User: What surface of Vibrio cholerae oligoribonuclease does this minibinder cover?

Target sequence: MSFSDQNLIWIDLEMTGLDPEMHKIIEMATIVTDSELNILAEGPVIAIHQPESELAKMDEWCTTTHTASGLVARVRQSQVSEEEAIDQTLAFLKQWVPEGKSPICGNSIGQDRRFLYKHMPRLEAYFHYRYIDVSTIKELTRRWQPEVLKEFSKTGSHLALDDIRESIAELQFYRKAVFKI

Starting binder: QLTAEERQAASAAMFRATFARMRQRILERHASGGEDALDDEEFEAALRELDRKRRQYADQYYDKRGFRPDQ

Computed backbone of the complex, before any changes:
């Protein structure tokens, strides 16, 4: 279980909204797996400080959900800037995966990448330009083998690492049930 | 302790109530006639944008939580 250019970086972001031009990243978490989807290491979970003026841009749904989860409180209390969050995350990733080798991995991960491109270009550049988007496999499975989706369920935790663990578990499920390997 | 079904129902109710309130505020701005009132074109654009947001949030919720709060 070691450093490898075949290892995969899984990332999850929480944001103040849906538009990278208007909204900011407020939480970031990463997990590294090997190419067989075994978890090798869990990275830091980072609440990123944002001023009240940025938090005020959240719509009612974001405000309600991020307040209920405790994320708003953690963001207000955090002393971690965007640049420090990048540095901490890269320090973790460099122990496991060379720069430029891993695709970005997760569910609907293109949305996360748009935010990274706008707000965290140093971190965005650490990934290969390709994606492993588990939601792509979900969309194909729904169309081609819909019965398979009935066999998979998620626990519904609101913890960032749990969300990433569930994305990995979802792909592991498709590997067995759809790819059959 | 709430069951998984009770948690899902509560989340779905919160989702629906939240988007209903957001929609109601758009309706009120259109009807108001004041300085910040929406004209017909702005009103229809606001409703389309709200629906687009609702669908995207519902999809993200489904990806993370395994059920759709808008159904």

Advisor: It covers a hydrophobic patch around target Trp61 and Leu18, bordered by acidic Asp59 and Glu60, and a polar region including Glu14, Ser108, Lys138, His158 and Asp163. The binder's first helix lies against the patch, while its second spans both areas. All structures and outcomes here are computed, and no binder has been made or measured.

User: What does M14A/Q60M/Y61H do?

Advisor: Predicted affinity is about unchanged, so the starting design remains the incumbent, the best so far. Binder Met14 rests against target Trp61 and Thr64, and binder Tyr61 against the same tryptophan, which the smaller replacements only graze. Binder Met60 meets target Leu18 more fully than glutamine does, possibly offsetting those losses.

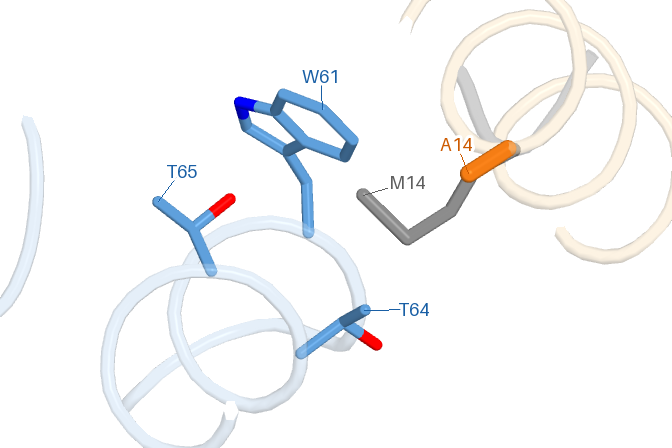
M14A is shown near target Trp61, Thr64 and Thr65, with the old side chain gray, the new one orange and target residues blue. The close-ups each come from a single predicted structure, whose polar contacts are dashed; a bond that most other predictions lack is treated as absent in the text.

User: What about Y57L/K64Y?

Advisor: This is a far poorer predicted binder and is dropped. In the incumbent, Tyr57 contacts target Leu18, Trp61 and Cys62 and hydrogen-bonds to Asp59, while binder Lys64 pairs with target Asp12 and Glu14. The edited binder cannot be placed reliably, so its contacts are unknown. Losing the aromatic ring at 57, the charge at 64, or both could be responsible.

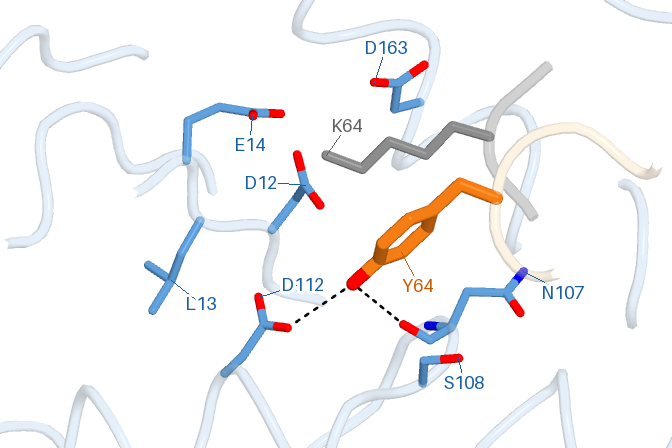
K64Y is shown with target Asp12, Glu14, Asp163 and their neighbours.

User: How does Q8H/T18V fare?

Advisor: Predicted affinity rises, making this the incumbent. Binder Val18 keeps threonine's contacts with target Glu60 and Trp61 and adds Thr64; a methyl in place of a hydroxyl plausibly suits this patch. Binder His8 brushes target Lys154 and Gly156, where glutamine has no lasting contact, and binder Arg7 gains a hydrogen bond to the backbone of target Thr155. Neither edit can be credited alone.

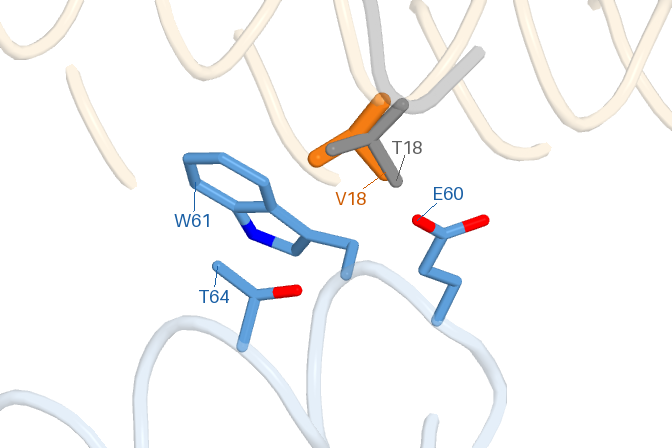
T18V is shown beside target Glu60, Trp61 and Thr64.

User: And M14Q/R65H?

Advisor: The modelled interface is about as good, and the incumbent stays. Binder Gln14 keeps methionine's contact with target Thr64 but not Trp61. Binder His65 still lies against target Gly156 and His158 but lacks arginine's salt bridge to Asp163. Binder Lys64 picks up that aspartate, which may compensate.

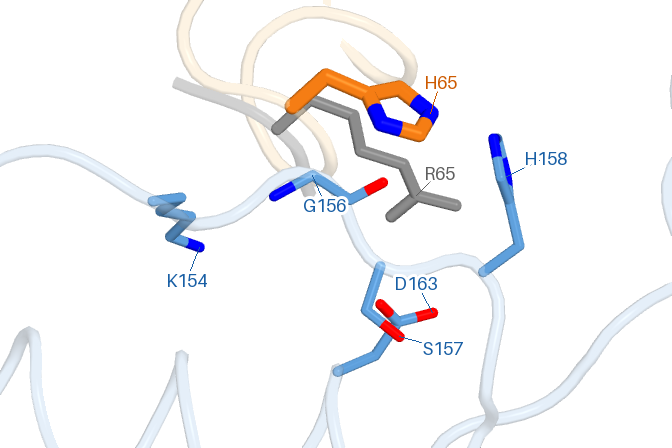
R65H is shown with target Gly156, Ser157, His158 and Asp163.

User: What happens with M14Q/Q60M/Y62H?

Advisor: Predicted affinity holds roughly level, so these edits are not kept. Binder Gln14 again gives up target Trp61, while binder Met60 settles against target Leu18. Binder His62 retains tyrosine's contact with target Lys138 and adds a hydrogen bond, but binder Tyr57 loses its hydrogen bond to target Asp59. Gains and losses appear to cancel.

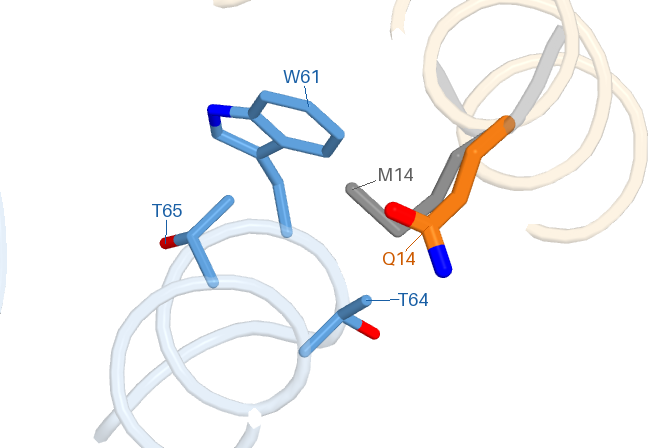
M14Q is shown near target Trp61, Thr64 and Thr65.

User: How about R25K/D36G?

Advisor: The pair is predicted to weaken binding slightly and is set aside. Binder Lys25 preserves arginine's salt bridge to target Glu60, and binder loop position 36 has no stable contact either way. Elsewhere, binder Met14 loses target Trp61 and binder Arg7 loses target Thr155, while binder Gln1 gains target Ser157 and His158. The edited sites offer no clear explanation.

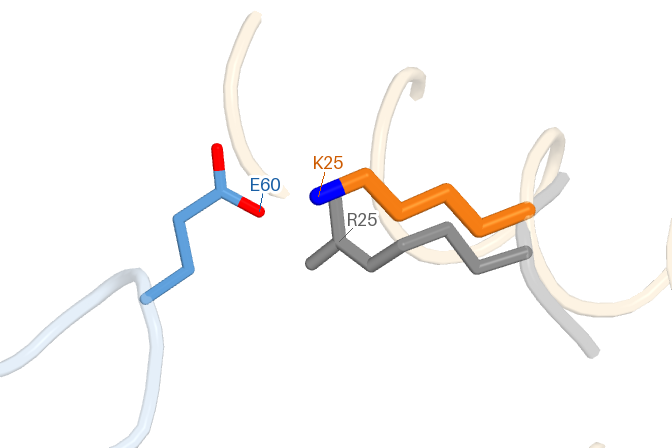
R25K is shown with target Glu60.

User: What comes of S11L/R25E?

Advisor: Predicted affinity hardly moves, leaving the incumbent in place. Binder Glu25 trades a salt bridge with target Glu60 for a nearby like charge, normally unfavorable. Binder Leu11, unlike serine, skims target Trp61, and binder Arg65 gains a salt bridge to target Glu14. Either such gains compensate or the bridge from position 25 matters little.

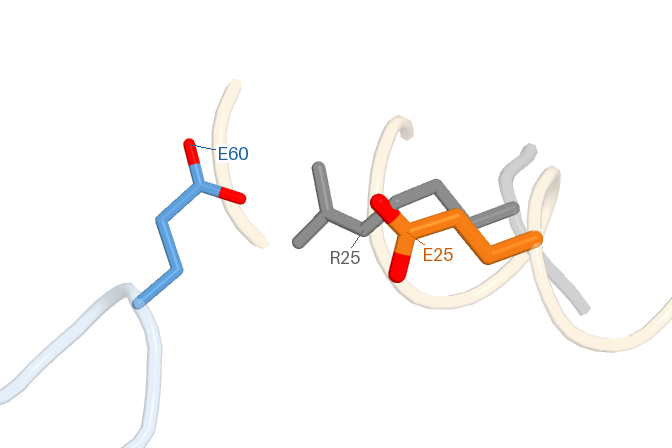
R25E is shown with target Glu60.

User: And Q60L/R65H?

Advisor: The modelled interface improves slightly, and both edits carry forward. Binder Leu60 lightly touches target Leu18 and Ser108, where glutamine grazes Leu18 and Gln111. Binder His65 stays against target His158 but gives up arginine's hydrogen bonds and salt bridge. Binder Asp63 nestles against target Ser108 and Ser135 while losing its bridge to Lys138. Since R65H brings no gain alongside M14Q, leucine may help, though the contacts do not settle it.

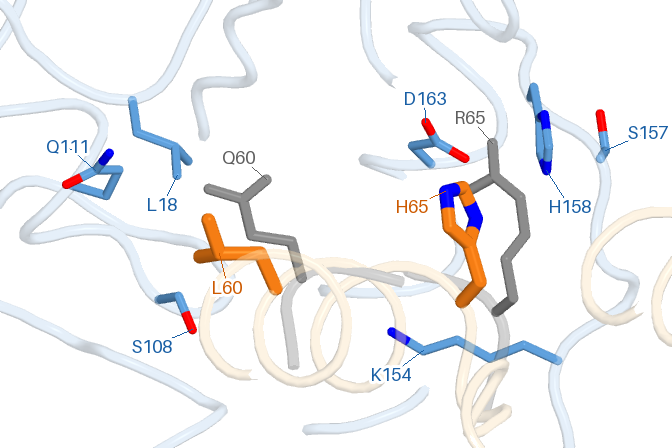
Q60L/R65H is shown with target Leu18, Ser108, His158, Asp163 and their neighbours.

User: What does Q1G/A37Q do?

Advisor: It leaves predicted affinity about the same, and the incumbent stands. Both positions lie in binder loops, without persistent target contacts before or after. A new hydrogen bond from binder Ser11 to target His158 brings no evident benefit.

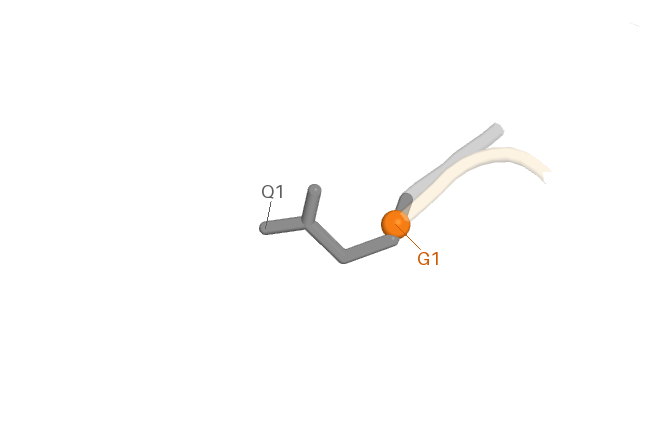
Q1G is shown with no target residue close enough to draw.

User: How does A4I/H8Q/S11G compare?

Advisor: It is a slightly better predicted binder and becomes the incumbent, with glutamine restored at position 8. The edited sites all lose contacts: Ala4 with target Thr155, His8 with the backbone of target Lys154, and Ser11, faintly, with target Trp61 and His158. Meanwhile, binder Lys53 gains target Leu18, and binder Asp63 gains target Asn107 and a hydrogen bond to Ser135. The benefit may be indirect, through a small shift in how the helices sit.

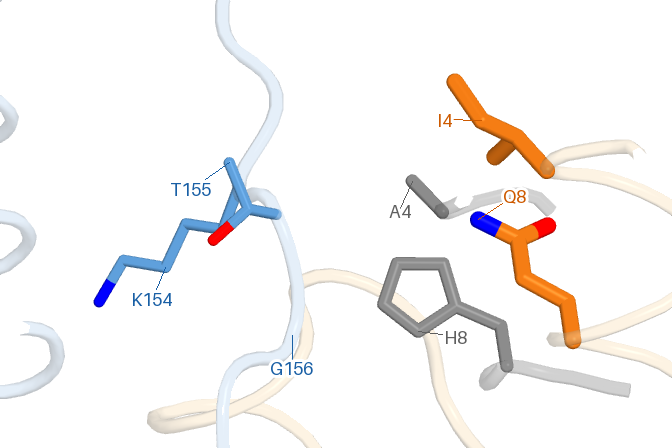
A4I/H8Q is shown near target Lys154, Thr155 and Gly156.

User: What about F15V/F19V/R21Y?

Advisor: The modelled interface deteriorates sharply, so the incumbent stays. Binder Phe15 and Phe19 both press against target Trp61, and binder Arg21 pairs with target Glu60; after the edits, no dependable bound arrangement emerges. Valines are probably too short to replace those rings, and tyrosine lacks arginine's charge, but the effects cannot be separated.

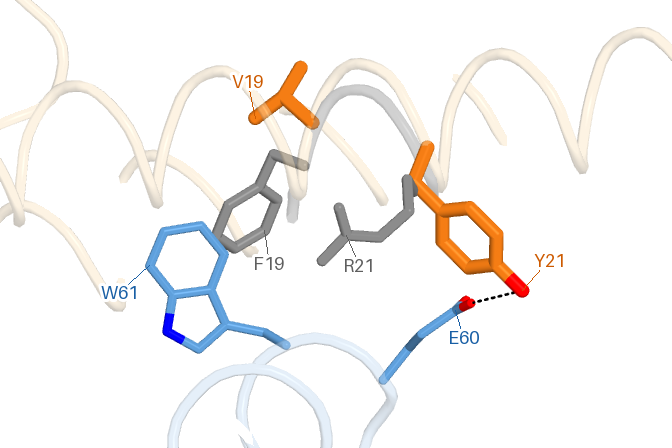
F19V/R21Y is shown near target Glu60 and Trp61, with the old binder laid onto the new pose.

User: And K53V/K64H/H65T?

Advisor: Predicted affinity falls, and the edits are discarded. Binder Val53 keeps target Leu18 but loses the salt bridge to Asp59. Binder His64 hydrogen-bonds to target Asp163 and the Ser157 backbone, replacing lysine's bridges to Glu14 and Asp163. Binder Thr65 lacks histidine's hydrogen bond to target Gly156. Removing positive charges that face acidic residues is a plausible cause.

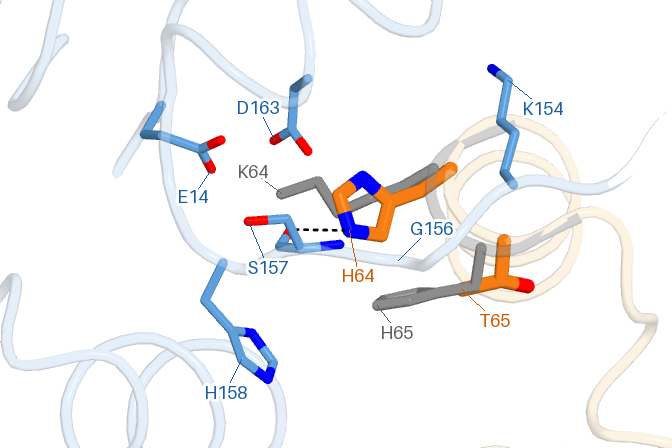
K64H/H65T is shown with target Glu14, Gly156, Ser157, Asp163 and their neighbours.

User: What happens with V18M/R25K?

Advisor: This is predicted to weaken binding greatly and is not kept. Binder Met18 retains valine's contacts with target Trp61 and Thr64 but loses Glu60, which binder Lys25 still bridges. Binder Met14 loses target Thr64, and binder Arg68 approaches the like-charged target Arg142. Because the earlier design containing R25K suffers only slightly, the longer side chain at 18 is the likelier cause, though it is not isolated.

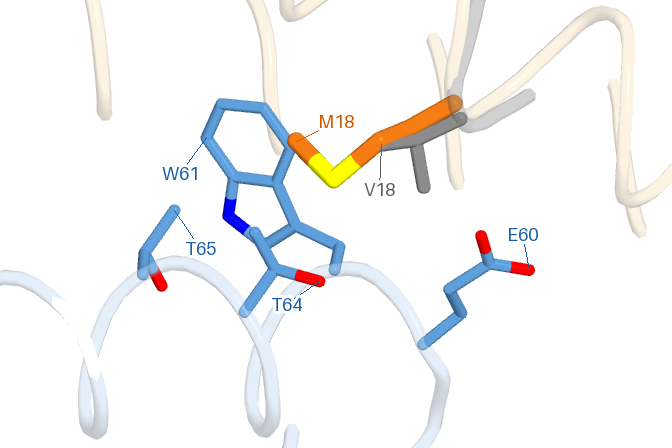
V18M is shown beside target Glu60, Trp61, Thr64 and Thr65.

User: How does F19Y/K64N fare?

Advisor: Predicted affinity falls steeply, and the incumbent remains. Binder Tyr19 lies against target Trp61 as phenylalanine does, but the short, neutral Asn64 forfeits lysine's salt bridges to target Glu14 and Asp163, making only glancing contacts. That suggests the charge matters, although the added hydroxyl at 19 could also cost something.

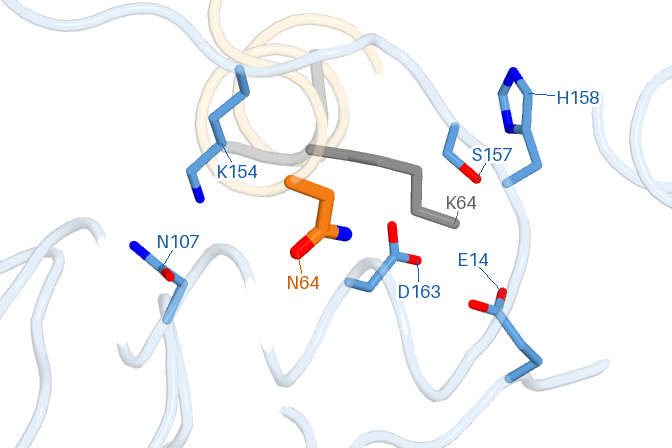
K64N is shown with target Glu14, Asn107, Lys154, Asp163 and their neighbours.

User: What about R21F/R25H?

Advisor: It is a poorer predicted binder and is dropped. Both binder arginines bridge to target Glu60, whereas Phe21 only skims it and His25 has no lasting contact. Given that R25E is tolerated alongside S11L, Arg21 may matter more, or Glu60 may simply need some positive partner.

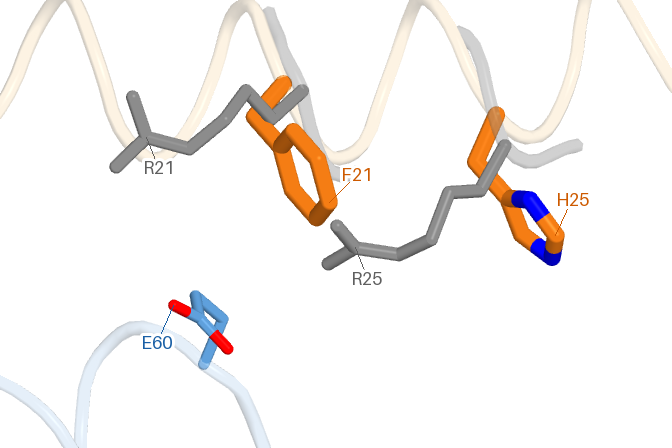
R21F/R25H is shown with target Glu60.

User: Which design is best overall?

Advisor: The incumbent, carrying A4I/S11G/T18V/Q60L/R65H, is a far better predicted binder than the start, with a confidently modelled interface.

Its sequence: QLTIEERQAAGAAMFRAVFARMRQRILERHASGGEDALDDEEFEAALRELDRKRRQYADLYYDKHGFRPDQ

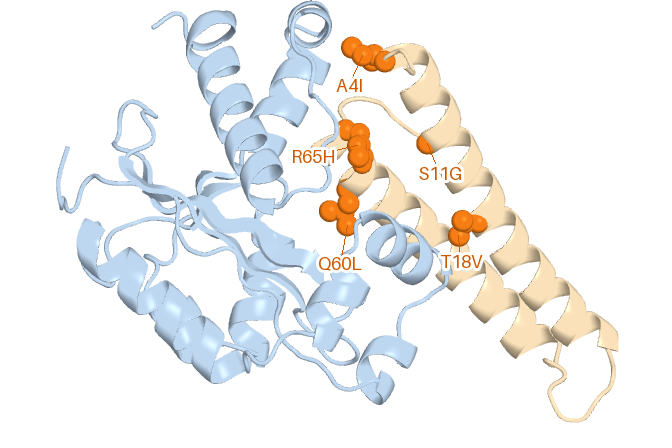
The whole final complex is shown with the target pale blue, the binder pale orange and side chains that differ from the start as orange spheres.

User: What does this target want from a binder?

Advisor: The edits come in groups, so preferences at single positions are inferences. Around target Trp61, the predictions favor a hydrophobic binder face: aromatic Phe15, Phe19 and Tyr57, with compact Val18. Binder Met14 and Tyr61 also touch it but seem more replaceable.

They also favor positive side chains facing the target's acids: binder Lys64 at target Glu14 and Asp163, binder Lys53 at target Asp59, and binder Arg21, backed by Arg25, at target Glu60. Binder Asp63 supplies polar contacts to target Ser108, Ser135 and Lys138, though no edit probes it. Leucine at binder position 60 and histidine at 65 are mildly favored together.

The predictions argue against shrinking the aromatics at binder positions 15, 19 and 57, lengthening Val18, removing the charge of Lys64, or leaving target Glu60 without a positive partner.